# Editing a nanobody against a plastocyanin-like domain

The target is a plastocyanin-like domain-containing protein, and the chain studied here may be one domain of it.

Target sequence: MYKGLLGAMIITAADRANPDDTPNDIDREFINLFMVFNENGEDEDEEGHLMHAINGTVFGNLPGLNMKKGDRVRWHFIGMGTEVDLHTPHWHGETVLHQGHRKDVVDLLPGTMTSADMTITNPGIWLYHCHVTDHITAGMIATYQVDE

Starting binder, a nanobody (VHH) of 125 residues: DVQLVESGGGLVQPGGSLRLSCAASGRSLSNYLNGWFRQAPGKAREFVVAIVDDLVIKDAVSLEGRFTISRDNAKNTVYLQINSLRPEDTAVYYCASRELGFLQNVTSPETYDYWGQGTLVTVSS

The target site includes loop residues Phe59 to Asn61 and Pro123, helical residues Ile136 and Thr137, and strands bearing His92, Gly124 to Leu127, Ile141 to Thr143 and Gln145. Numbering runs sequentially along each chain and follows no antibody scheme.

All structures and effects on binding are computed, not measured. Each step edits the baseline, the best design so far, and is compared with it.

## Gln104His

With Gln104His included, the binder is predicted to track the baseline closely. In CDR3, Gln104 rests against target Leu127 and hydrogen-bonds through its backbone to target His92. Histidine keeps both interactions and adds packing with His92, while binder Gly101 loses its backbone hydrogen bond to that residue. The gain and loss may offset each other, and glutamine stays.

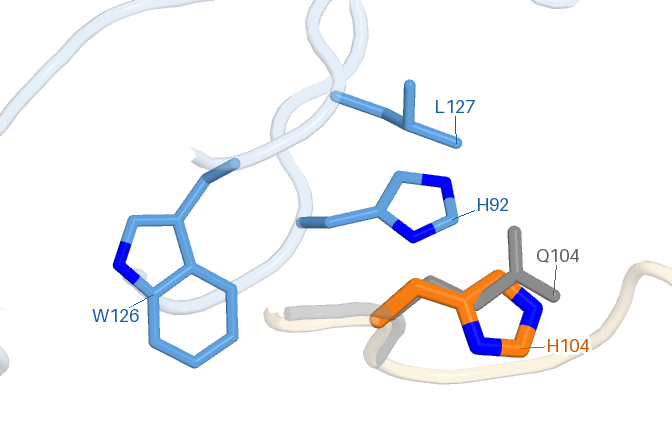
Gln104His beside target His92, Trp126 and Leu127, with the old side chain gray, the new one orange and target residues blue. The close-ups each come from a single predicted structure, whose polar contacts are dashed; only those that persist from model to model count as bonds in the text.

## Leu55Met

Taken alone, Leu55Met is expected to bind less tightly than the baseline. Leu55, in CDR2, lies against a largely nonpolar target patch formed by Phe59, Gly60, Ile141 and Ala142. The methionine variant cannot be placed reliably. Since methionine is also hydrophobic, its longer, more flexible shape may be the difficulty. The edit is dropped.

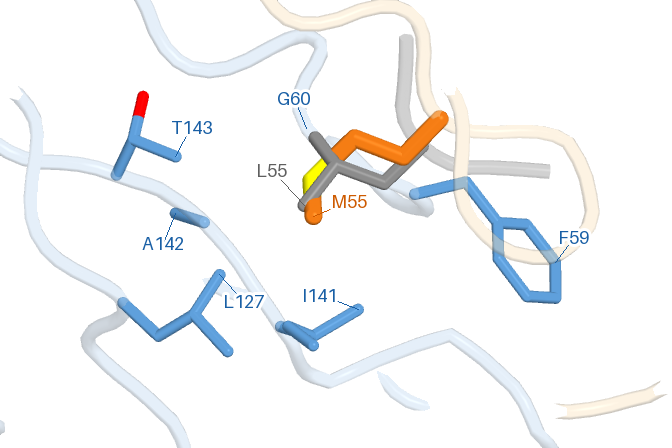
Leu55Met among target Phe59, Gly60, Ile141 and Ala142.

## Val56Ile

Predicted binding under Val56Ile is essentially preserved. Either side chain at this CDR2 position only grazes target Phe59, so the added carbon probably finds little surface to bury. Binder Gly101 again loses its hydrogen bond to target His92, without evident cost. Valine is retained.

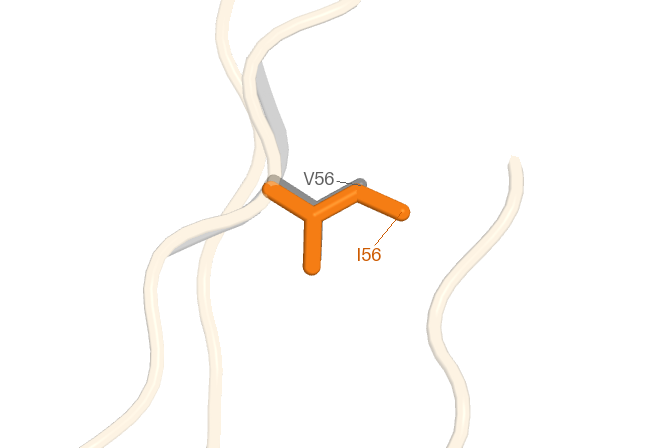
Val56Ile, with no target residue near enough to be drawn.

## Asn31Arg/Phe102Arg

For Asn31Arg/Phe102Arg, the prediction is little change in binding. Position 31 in CDR1 brushes target Thr137 before and after. In CDR3, Phe102 skims target His90, His92 and His131, whereas arginine skims only His92. The bond from binder Gly101 to His92 is also lost. Both edited positions appear peripheral, which may explain the tolerance of charge. Neither edit is kept.

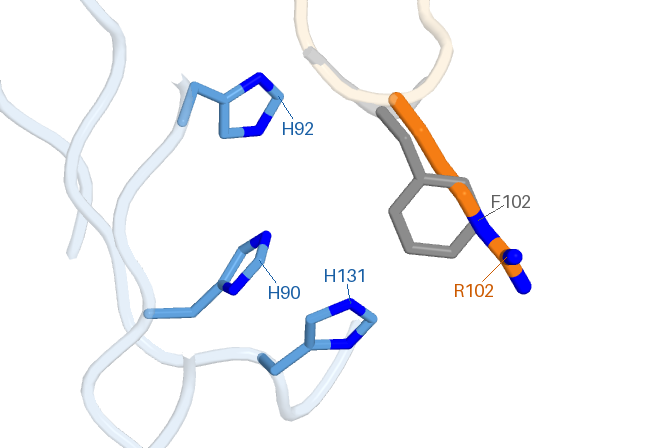
Phe102Arg near target His90, His92 and His131.

## Asn105Asp

Carrying Asn105Asp, the binder is predicted to bind more weakly than the baseline. Asn105 of CDR3 sits against target Trp126, while the aspartate variant has no dependable bound structure. Aspartate is similar in size but replaces a neutral amide with a carboxylate, so the charge or the loss of a hydrogen-bond donor may be responsible. Asparagine stays.

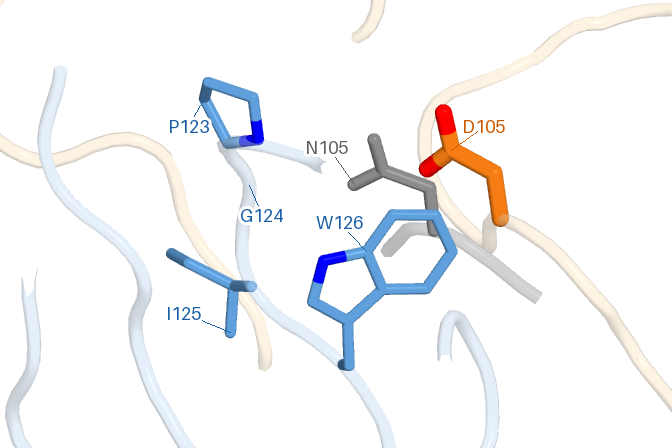
Asn105Asp beside target Pro123, Gly124, Ile125 and Trp126.

## Ile57Tyr

Ile57Tyr gives a loss of predicted affinity. Ile57, in CDR2, covers the target strand residues Ile125 and Thr143. The variant's placement is uncertain, but a large aromatic ring plausibly fits poorly where a compact aliphatic group lies. The edit is set aside.

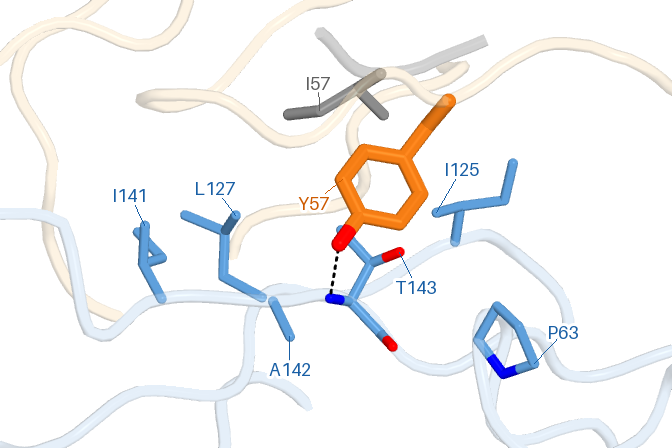
Ile57Tyr with target Ile125, Leu127, Thr143 and their neighbours.

## Leu55Arg

As long as it includes Leu55Arg, the binder is expected to underperform the baseline. Leucine's packing with target Phe59, Gly60, Ile141 and Ala142 gives way to an unresolved arrangement. Burying a charged guanidinium group against this nonpolar surface would probably be costly. Leucine remains.

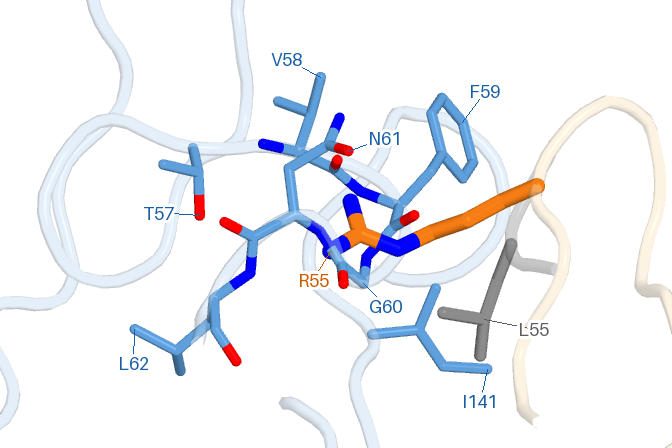
Leu55Arg, superimposed on the earlier design's pose, near target Phe59, Gly60, Asn61 and Ile141.

## Val56Phe

On its own, Val56Phe is predicted to loosen binding. Valine makes only glancing contact with target Phe59, and the variant yields no trustworthy pose, so the contacts do not explain the loss. Because isoleucine is tolerated here, CDR2 may prefer a smaller, β-branched residue at this position. The baseline is unchanged.

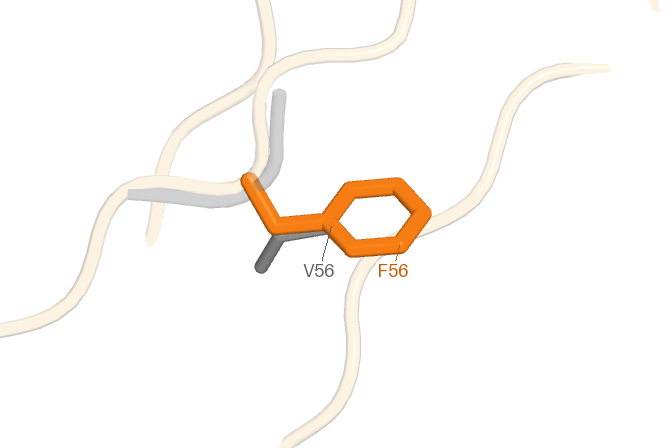
Val56Phe, with no target residue within drawing distance.

## Asp53Leu

Modelled binding under Asp53Leu is improved. Asp53 of CDR2 leans on target Phe59; leucine keeps that contact and reaches target Ile136, Thr137 and Ile141. A hydrocarbon side chain probably suits this mostly hydrophobic surface better than a carboxylate, which favors water. In CDR3, Asn105 gains a hydrogen bond to the backbone of target Ile125, and Val106 gains packing with the same residue. Asp53Leu enters the baseline.

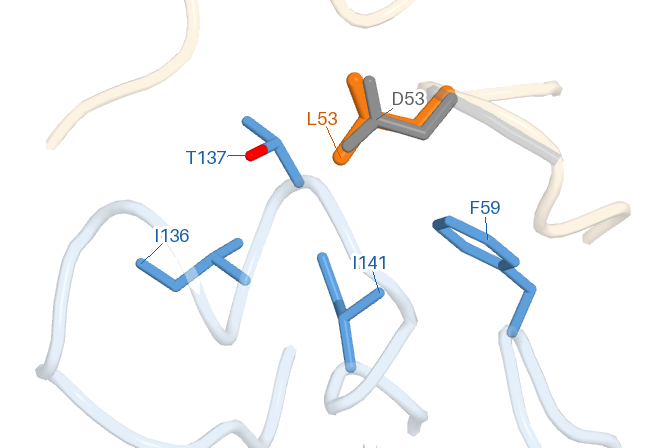
Asp53Leu among target Phe59, Ile136, Thr137 and Ile141.

## Lys58Ile

The prediction for Lys58Ile is a large reduction in binding. Lys58, in CDR2, scarcely meets target Ile125 and Gln145, and the variant cannot be positioned with confidence. Such light contacts do not account for the loss, though a β-branched hydrophobic residue might disturb the local backbone. Lysine is kept.

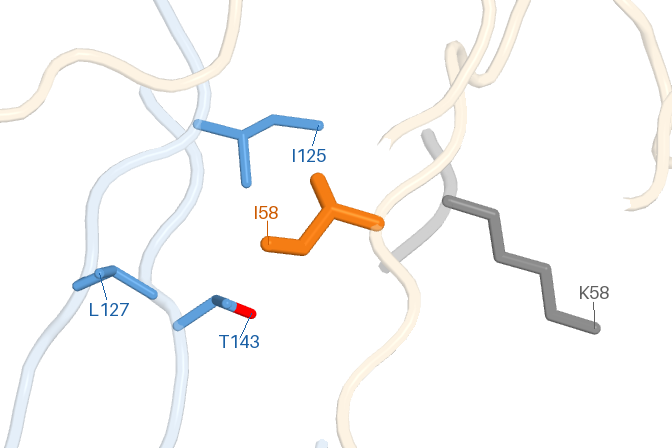
Lys58Ile near target Ile125, Leu127 and Thr143.

## Gln104Asn/Asn105Leu

Carrying Gln104Asn/Asn105Leu, the binder is severely impaired in predicted binding. In the baseline, Gln104 contacts target His92 and Leu127 and makes a backbone hydrogen bond to His92. Binder Asn105 lies against target Trp126 and hydrogen-bonds to the backbone of target Pro123 and Ile125. No reliable complex emerges for the variant. Asparagine shortens the reach at 104, and leucine removes side-chain hydrogen bonding at 105, but their effects cannot be separated. Both are discarded.

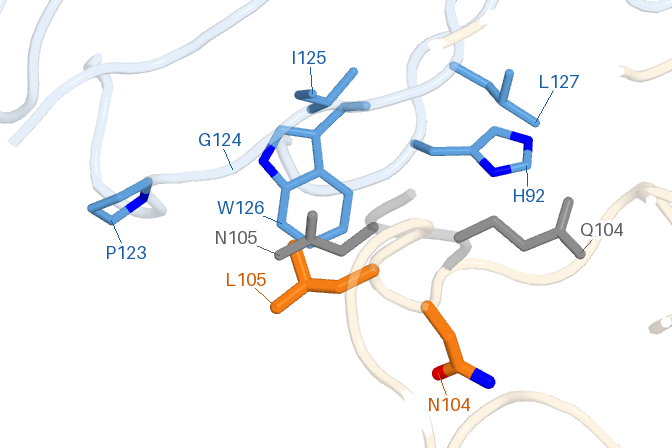
Gln104Asn/Asn105Leu beside target His92 and Pro123 to Leu127.

## Leu55Trp

Leu55Trp brings a steep fall in predicted affinity. Leucine fits against target Phe59, Gly60, Ile141 and Ala142, whereas tryptophan's position is undetermined. The indole is probably too bulky for this patch, despite its hydrophobicity. The edit is not kept.

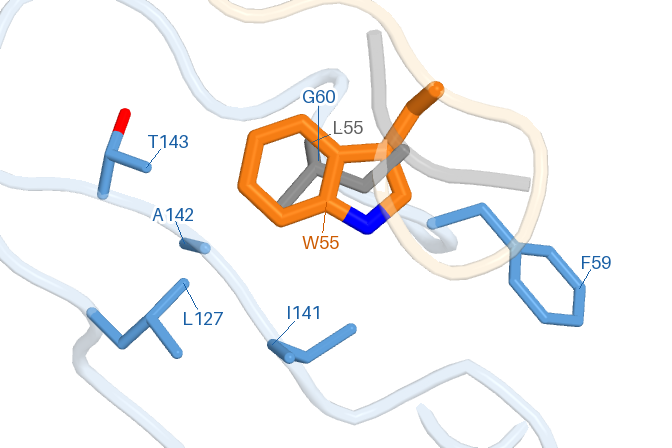
Leu55Trp among target Phe59, Gly60, Ile141 and Ala142.

## Glu99Asp/Leu103Ala

With Glu99Asp/Leu103Ala included, the binder is predicted to outbind the baseline. Both positions lie in CDR3, and neither acid at 99 contacts the target consistently. Leu103 only brushes target His92 and Trp126, while Ala103 makes a backbone hydrogen bond to His92. Binder Asn105 gains packing with target Gly124, but binder Gln104 loses its hydrogen bond to His92 and its packing with target Leu127. The smaller side chains may let the loop settle differently, although neither edit can be credited alone. Both are carried forward.

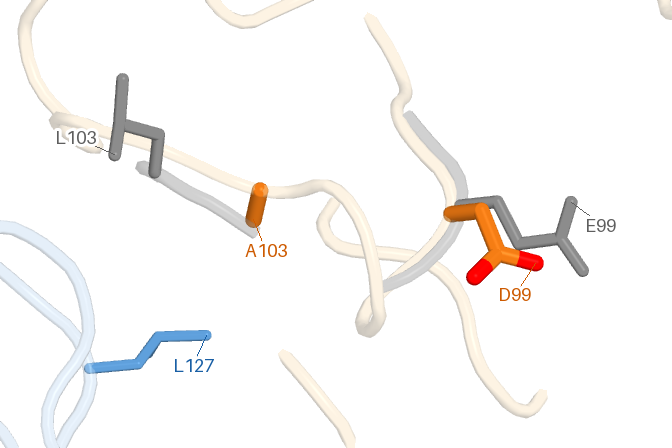
Glu99Asp/Leu103Ala, with the unedited binder superimposed on the variant's pose and target Leu127 drawn.

## Leu55Val

As a single edit, Leu55Val is expected to bind far less tightly than the baseline. Valine still meets target Phe59 and Gly60 but no longer reaches target Ile141 and Ala142. Binder Ala60 also loses a backbone hydrogen bond to target Gln145. Valine appears too short to bridge the target's loop and strand, and leucine stays.

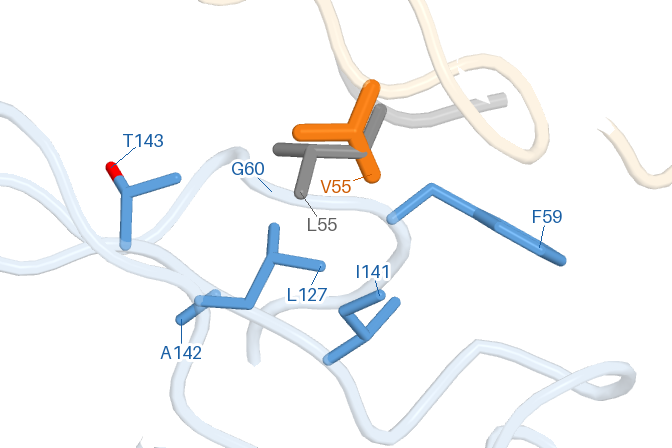
Leu55Val with target Phe59, Gly60, Ile141 and Ala142.

## Gly101Asp

Computed binding under Gly101Asp is improved. This CDR3 position only grazes target His92 with either residue. Binder Gln104 gains packing with target Trp126, while hydrogen bonds are lost from binder Asp59 and Ala60 to target Gln145, and from binder Asn105 to target Pro123. These contacts do not clearly explain the gain; replacing glycine may restrict the loop in a useful way. The edit joins the baseline.

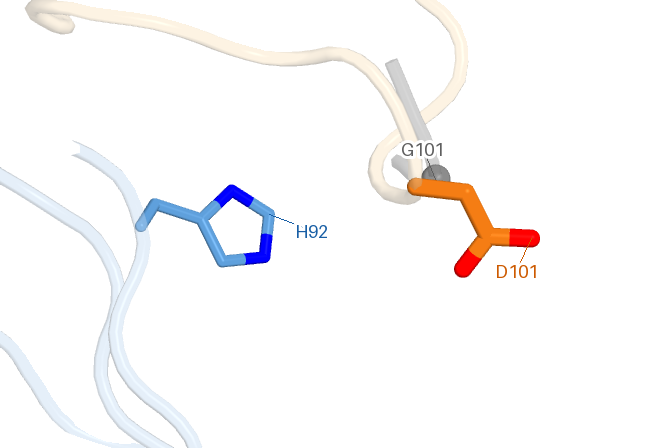
Gly101Asp beside target His92.

## Ile57Val/Leu100Lys

For Ile57Val/Leu100Lys, the prediction is reduced binding. Valine keeps isoleucine's contacts with target Ile125 and Thr143. In CDR3, Leu100 lightly touches target His92 and Leu127, and lysine does likewise while also brushing target Ile136. Less buried surface at 57 or a charge near nonpolar residues at 100 could contribute, but the contacts do not settle the cause. Neither edit is retained.

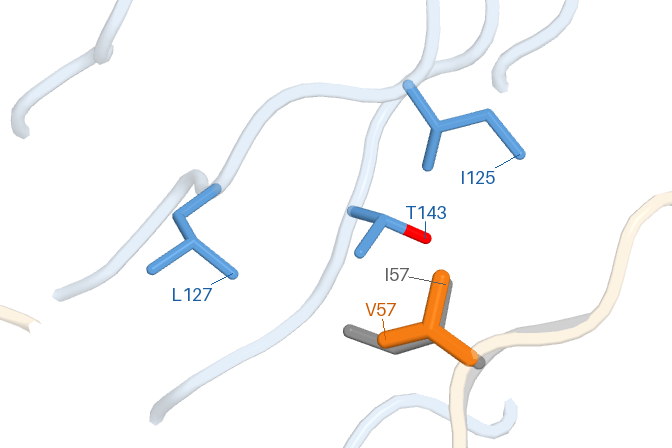
Ile57Val near target Ile125, Leu127 and Thr143.

## Asp53Leu/Glu99Asp/Gly101Asp/Leu103Ala

The best design carries Asp53Leu/Glu99Asp/Gly101Asp/Leu103Ala. Its predicted binding is far better than that of the starting nanobody, and its interface is modelled with moderate confidence.

Final sequence: DVQLVESGGGLVQPGGSLRLSCAASGRSLSNYLNGWFRQAPGKAREFVVAIVLDLVIKDAVSLEGRFTISRDNAKNTVYLQINSLRPEDTAVYYCASRDLDFAQNVTSPETYDYWGQGTLVTVSS

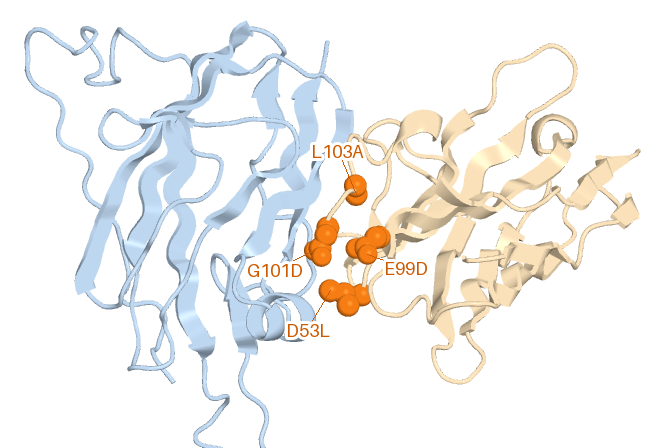
The final complex, with the target pale blue, the binder pale orange and side chains that differ from the start as orange spheres.

## What the target wants from a binder

The predictions favor aliphatic side chains of well-matched size in CDR2. Binder Leu53 and Leu55 cover the hydrophobic surface around target Phe59 and Ile141, and binder Ile57 covers target Ile125 and Thr143. Position 55 is particularly selective, with leucine preferred to methionine, arginine, tryptophan and valine.

In CDR3, the favored design combines packing with hydrogen bonds involving the backbone. Binder Gln104, Asn105, Val106 and Thr107 lie along target Gly124 to Leu127, with the neutral amide of Asn105 and the backbone of Val106 bonded to the backbone of Ile125. A small alanine at binder position 103, whose backbone bonds to target His92, is favored together with Asp99, and aspartate is preferred to glycine at 101.

The predictions argue against phenylalanine at binder position 56, tyrosine at 57, isoleucine at 58 and aspartate at 105, and against the pairs Gln104Asn/Asn105Leu and Ile57Val/Leu100Lys. Light contact does not make a position free to change: binder Val56 and Lys58 hardly meet the target, yet an edit at either can lower predicted affinity.